# Tuning a minibinder against a DUF2281 protein

The target is a DUF2281 domain-containing protein from Pseudomonadota.

Target sequence: MNKENASKLWKIIQDAGDYLVGQLPDHPNHPKGRNPYAHVAICVKSKFNASYKDIPDDQLDDVIKYIEFLKENPS

Starting binder: SNEELRQWKRLLKSFVNYLNKLLEKPDEDLDTEYATQLLEVMEEMLDEFEEDLNEMGEVDEKLERLFRKYMRKASILIREVYRKIRRKIRRNQ

A model of the two together, with the target as the first chain:
Amino acid sequence: MNKENASKLWKIIQDAGDYLVGQLPDHPNHPKGRNPYAHVAICVKSKFNASYKDIPDDQLDDVIKYIEFLKENPS
Amino acid sequence: SNEELRQWKRLLKSFVNYLNKLLEKPDEDLDTEYATQLLEVMEEMLDEFEEDLNEMGEVDEKLERLFRKYMRKASILIREVYRKIRRKIRRNQ
Repeated sequence: MNKENASKLWKIIQDAGDYLVGQLPDHPNHPKGRNPYAHVAICVKSKFNASYKDIPDDQLDDVIKYIEFLKENPS
Repeated sequence: SNEELRQWKRLLKSFVNYLNKLLEKPDEDLDTEYATQLLEVMEEMLDEFEEDLNEMGEVDEKLERLFRKYMRKASILIREVYRKIRRKIRRNQ
């Protein structure tokens, strides 16, 4: 992903983390809660099988849409 | 900008707090796969912070110094959690 798009996506991930603070449901392996910023980044990496900065530029809109899904569906 | 550094510092502080929680867990309770994924993500984010900071223009010296201190602290804790992960894996062998 080019530098402009990677920077944009990085800020979107941070904003999603801010939004999710206190909203992530309990997980059996994480009874004290999960880090919402790490959660978003891990989910993106798992879904796209790449670090956010390594995802192709033509998939940027798909990544943004998935992050919006994560914000609306905290799991 | 100084505002960006303040936002990034909050995120780094969140990482440091979570890494300390992982270190406090008994080895038996550590989810090694999730912890490994988390550490990989955190390392990538630290690399991005370093790149962005090196390209950032004028920022407050005290704020930059504090931010770099948190980056070093996170890096140290990441290594400690990796060590904890390796210890648990070896105990299960």

Every structure and outcome here is computed, and none rests on a measurement.

## Facing the target's helices

What happens with the binder edit L11→I, where the leucine in helix 1 rests against target Y37?

Prediction: The modelled interface improves greatly, and this candidate becomes the parent sequence. I11 touches target Q14 as well as Y37, while binder Q7 gains hydrogen bonds to target K11, D15 and D18. Branching nearer the backbone may seat the helix better.

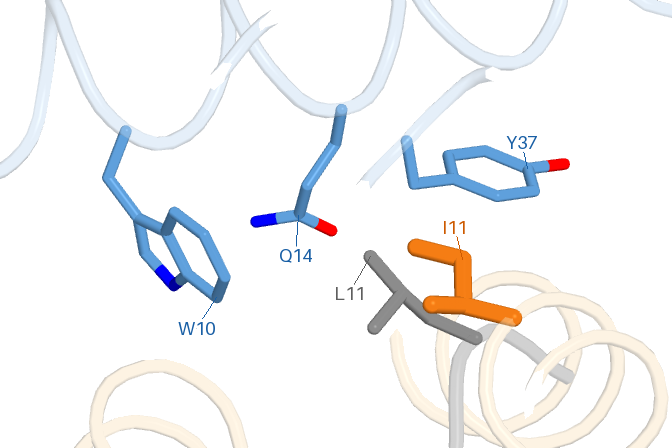
L11→I, with the old side chain gray, the new one orange, and target W10, Q14 and Y37 blue. These views use one predicted model apiece and draw its polar contacts as dashes; only those that persist from model to model count as bonds in the text.

In helix 2, V41 contacts target A38, A41 and I42, while E44 and E48 form salt bridges with target K45 and K53. How do V41→M, E44→N and E48→W fare?

Prediction: The candidate is a far poorer predicted binder, with no reliable placement on the target. Added bulk and lost charge pairing are both plausible causes. As with any candidate that fails to improve, its edits are dropped.

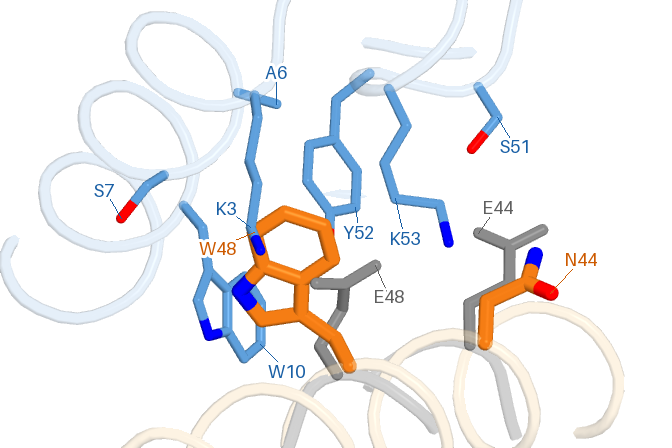
E48→W and E44→N near target W10, S51, Y52 and K53.

What about I11→V, K25→S and E44→L? I11 meets target Q14 and Y37, loop residue K25 grazes target K32, and E44 bonds to target K45 and S51.

Prediction: The predicted effect is negative. V11 and S25 keep the same partners, but L44 trades its polar bonds for contact with target Y52. That trade, or valine's smaller size, may be responsible.

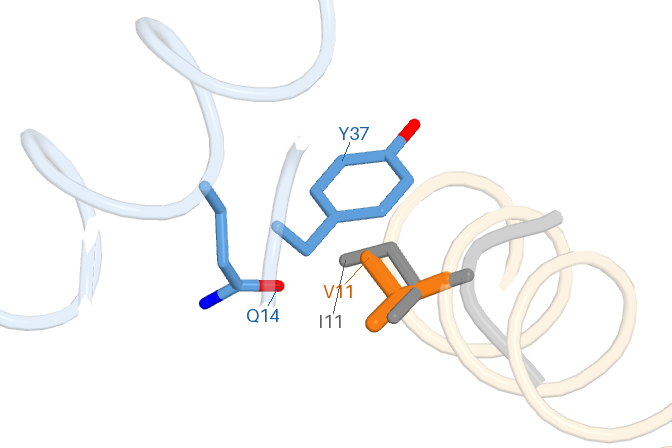
I11→V beside target Q14 and Y37.

Binder F15 lies against target N35 and Y37, K21 brushes target K32, and M45 spans target W10 and Y37. What follows from F15→T, K21→W and M45→A?

Prediction: Predicted binding is reduced. W21 settles along target H30, P31 and K32, but T15 and A45 both lose target Y37, probably leaving its ring less well covered.

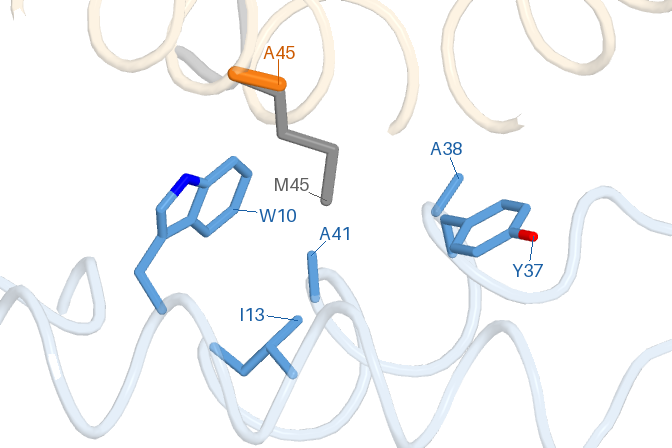
M45→A near target W10, I13 and Y37.

How does the interface respond to I11→W and V41→Y, where I11 touches target Q14 and Y37, and V41 touches target A38, A41 and I42?

Prediction: The pair is predicted to be strongly deleterious, and no convincing complex emerges. Either ring may be too large for its site.

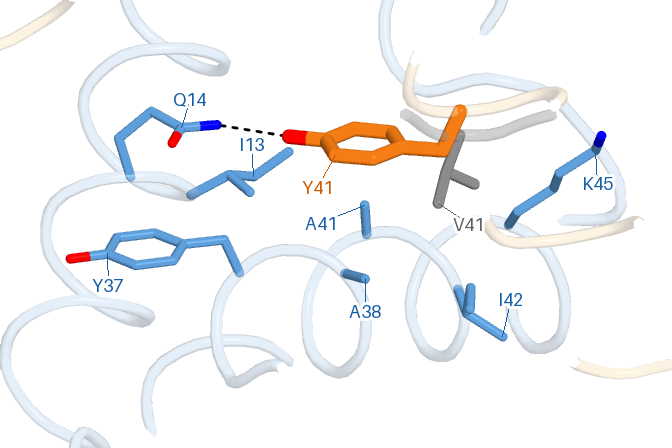
V41→Y facing target A38, A41 and I42.

## Around target H30, I42 and their neighbours

Binder Y34 contacts target H30 and I42, Q37 also meets that isoleucine, and I78 in helix 3 has no lasting target partner. What do Y34→E, Q37→E and I78→K do?

Prediction: The modelled interface deteriorates sharply. E34 hydrogen-bonds to target H30 but leaves target I42, which E37 still touches. Charge beside this nonpolar residue may be costly, and K78 could disturb the binder's fold.

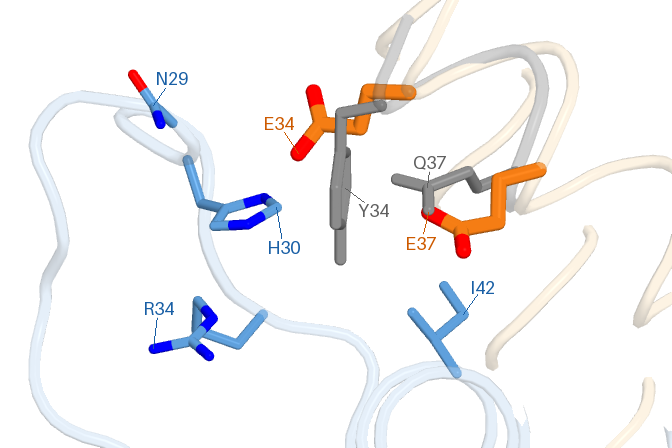
Y34→E and Q37→E near target H30, R34 and I42.

What is the effect of L38→G and F49→S, given that L38 sits against target A38 and F49 against target W10?

Prediction: This is a poorer predicted binder. G38 only skims target I42, and S49 has no persistent partner. Lost hydrophobic contact is a likely cause, and glycine may also loosen helix 2.

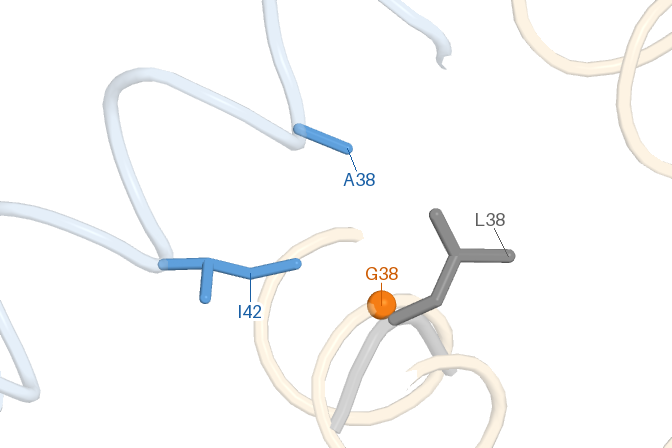
L38→G opposite target A38 and I42.

Binder Q37, L38 and V41 together cover target A38, A41 and I42. How do Q37→M, L38→F and V41→D compare?

Prediction: Predicted binding is greatly reduced, and the binder's position becomes uncertain. Burying aspartate on a nonpolar patch is probably expensive, though crowding by phenylalanine could contribute.

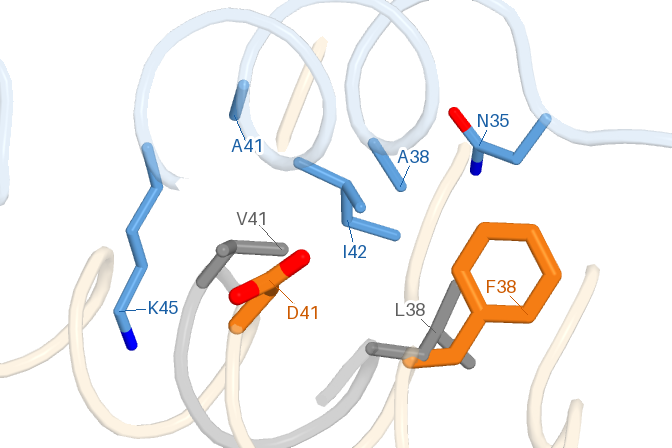
V41→D and L38→F by target A38, A41 and I42.

## From target D18 to W10

What comes of R10→H, I11→N and K21→D? R10 forms a salt bridge with target D18, I11 contacts target Q14 and Y37, and K21 lightly touches target K32.

Prediction: The predicted effect is strongly negative. D21 gains a salt bridge to target K32, but H10 loses target D18 and N11 loses target Q14. The new charge pair apparently cannot offset these losses.

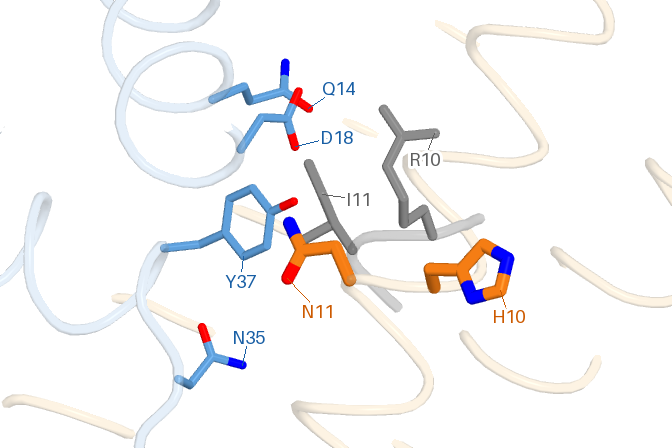
I11→N and R10→H near target Q14, D18 and Y37.

Binder E48 touches target W10 and Y52 and pairs with target K53, while F49 leans on the same tryptophan. What do E48→Q and F49→M bring?

Prediction: Predicted binding is improved, and both edits join the parent sequence. Q48 hydrogen-bonds to target Y52 and K53, and both new residues touch target W10. A neutral amide and a flexible methionine may fit better around that ring, though their contributions cannot be separated.

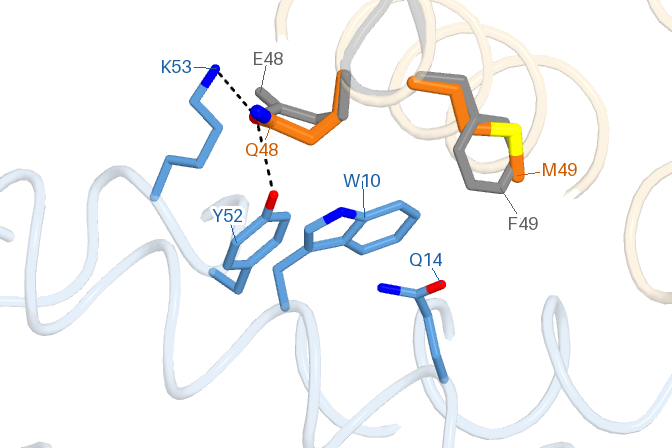
E48→Q and F49→M beside target W10, Y52 and K53.

How about S14→H and D52→Y? S14 hydrogen-bonds to target N35 and touches target Y37, while D52 hydrogen-bonds to target W10.

Prediction: These edits are predicted to be highly deleterious. H14 contacts target V21 and Y37, and Y52 lies against target W10, but the original hydrogen bonds vanish. The rings seem poor substitutes for those polar links.

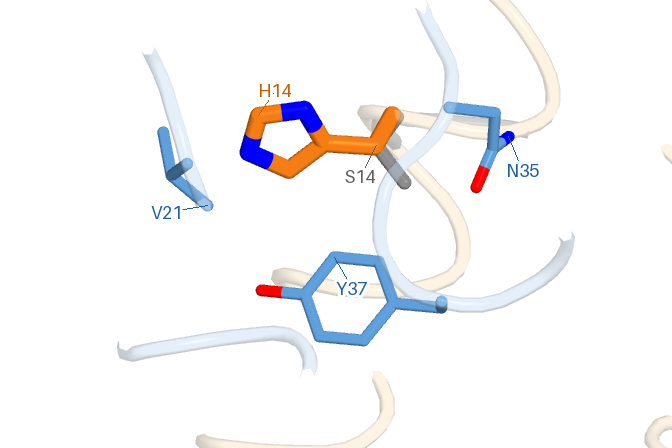
S14→H among target V21, N35 and Y37.

Binder W8 hydrogen-bonds to target Q14, K21 grazes target K32, and loop residue P26 makes no regular target contact. What happens with W8→H, K21→A and P26→K?

Prediction: Predicted binding is essentially unchanged, so the parent sequence stays. H8 preserves the hydrogen bond, and neither A21 nor K26 engages the target, suggesting that little of importance changes.

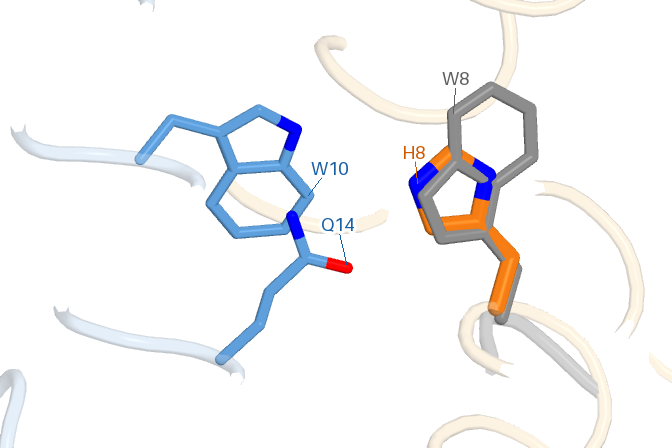
W8→H next to target W10 and Q14.

## Target Y37 and the nearby loop

What does I11→L do on its own, restoring the starting residue where isoleucine meets target Q14 and Y37?

Prediction: The modelled interface deteriorates markedly. L11 keeps target Y37 but loses target Q14. Since leucine and isoleucine are isomers, shape is the likely explanation.

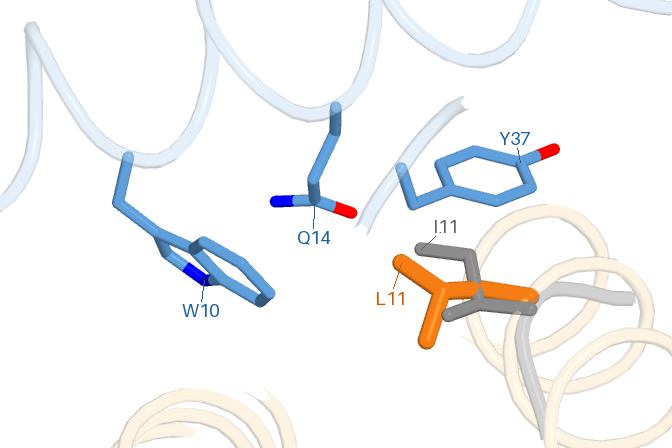
I11→L with target W10, Q14 and Y37.

In the parent sequence, K25 has no stable partner, Y34 contacts target H30 and I42, and M45 bridges target W10 and Y37. Where do K25→D, Y34→S and M45→I lead?

Prediction: The result is a much poorer predicted binder. D25 forms a salt bridge with target K32, but S34 merely brushes target N29, and I45 retains only target W10. The lost packing probably outweighs the charge pair.

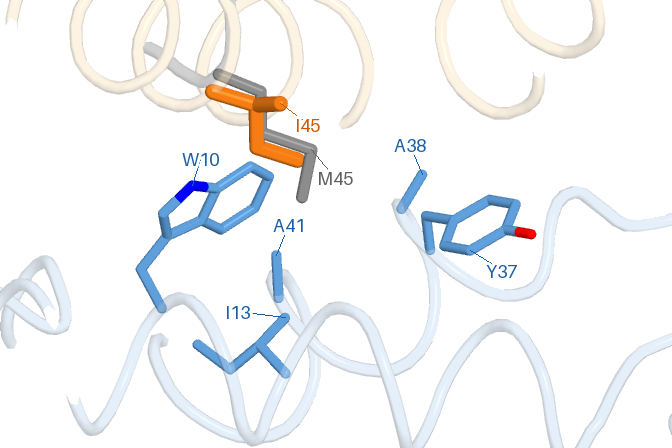
M45→I near target W10, I13 and Y37.

How does I11→Y alone perform at isoleucine's site against target Q14 and Y37?

Prediction: Predicted binding is sharply reduced. Y11 keeps both partners and hydrogen-bonds to target D18, yet binder Q7 loses target K11, Q14 and D15. Reaching target Q14 thus seems insufficient, perhaps because the ring displaces its neighbour.

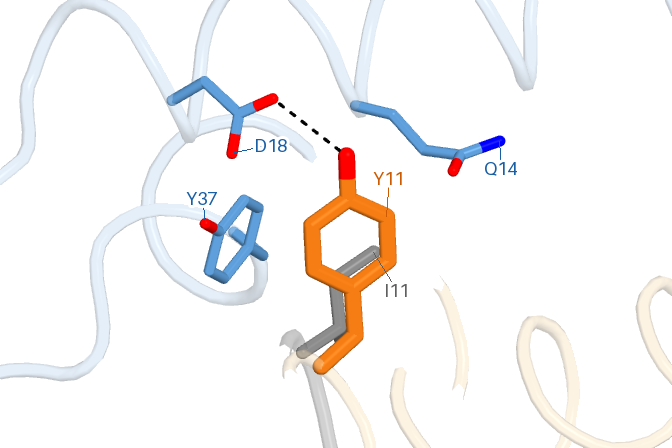
I11→Y beside target Q14, D18 and Y37.

What of K25→Y and M45→Q, replacing an unengaged lysine and the methionine that touches target W10 and Y37?

Prediction: The pair is predicted to be about neutral and is not kept. Y25 contacts target P31 and K32. Q45 still touches target W10 and hydrogen-bonds to the backbone of target Y37, so its similar reach may let it stand in for methionine.

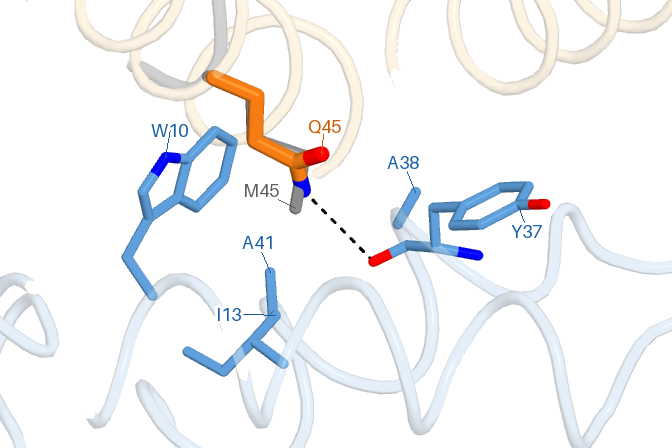
M45→Q near target W10, Y37 and A38.

## Target Q14, N35 and the edges

Binder W8 hydrogen-bonds to target Q14, K25 lacks a regular partner, and L38 meets target A38 and I42. How do W8→F, K25→T and L38→V turn out?

Prediction: The predicted effect is positive, and all three edits enter the parent sequence. F8 nestles against target W10 and Q14, T25 skims target K32, and V38 keeps leucine's partners. Binder Y34 now reaches target R34, and binder M42 target N35. The smaller side chains may allow a closer fit, but no single edit can be credited.

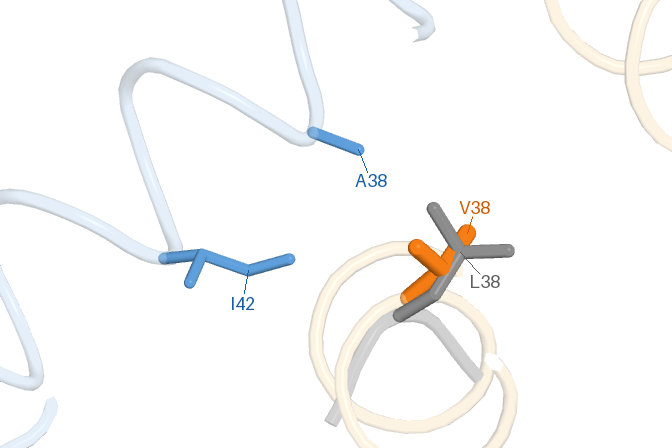
L38→V opposite target A38 and I42.

What follows from S14→M, Y18→T and E55→W? S14 hydrogen-bonds to target N35, Y18 to the backbone of target G33, and E55 pairs with target K3.

Prediction: The modelled interface deteriorates. M14 touches target V21, P36 and Y37 and keeps the backbone bond to target N35, but lacks serine's side-chain bond. T18 bonds to target N35 while losing target G33 and R34, and W55 finds no partner. Any of these losses could matter.

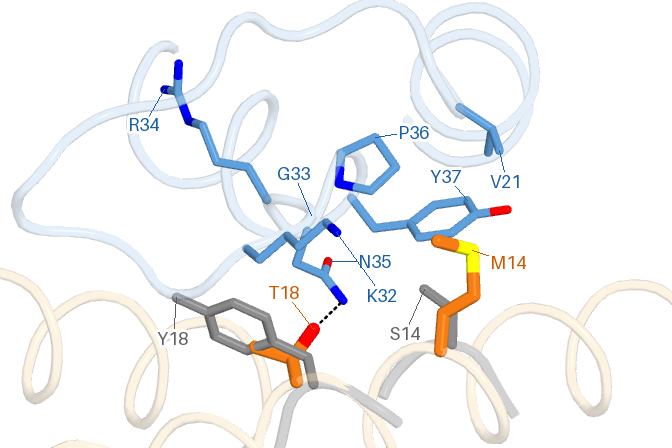
S14→M and Y18→T near target V21, G33, N35 and Y37.

Binder Q7 touches target Q14 and hydrogen-bonds to target K11, D15 and D18. What does Q7→L do?

Prediction: The edit is predicted to be roughly neutral and is left out. L7 retains only target Q14. The contacts do not explain this tolerance, although exposed hydrogen bonds often add little because water competes for them.

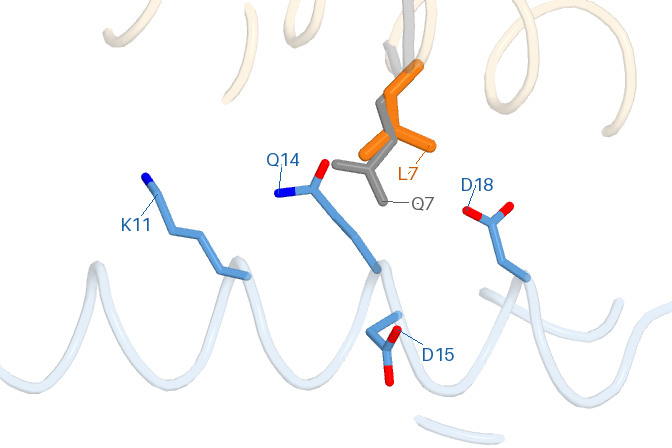
Q7→L facing target K11, Q14, D15 and D18.

## The whole interface

The best candidate carries W8→F, L11→I, K25→T, L38→V, E48→Q and F49→M, and is a far better predicted binder than the start.

Final sequence: SNEELRQFKRILKSFVNYLNKLLETPDEDLDTEYATQVLEVMEEMLDQMEEDLNEMGEVDEKLERLFRKYMRKASILIREVYRKIRRKIRRNQ

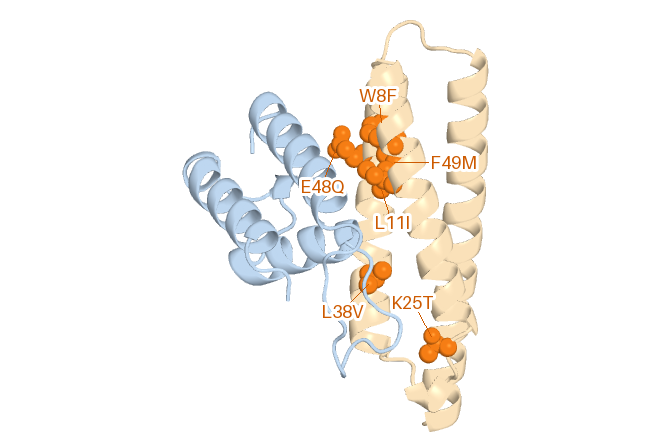
The final complex, with the target pale blue, the binder pale orange, and side chains that differ from the start as orange spheres.

The predictions most clearly favor isoleucine at binder position 11, against target Q14 and Y37. Leucine and tyrosine each do far worse there, whereas position 7 accepts glutamine or leucine.

Other preferences rest on combined edits and are less certain. The predictions favor compact hydrophobic residues at binder positions 38 and 41, over target A38 and I42, and binder F8, M49 and a long side chain at 45 around target W10. They also favor aromatic residues at binder positions 15, 18 and 34, serine at 14 for target N35, and glutamine at 48 for target Y52 and K53. Binder R10, E44, D52 and E55 supply matching polar partners for target D18, K45, W10 and K3, respectively.

The predictions disfavor bulk or charge at binder position 41, shrinking hydrophobic contacts to glycine, alanine or serine, and giving up central packing for new contacts with target K32.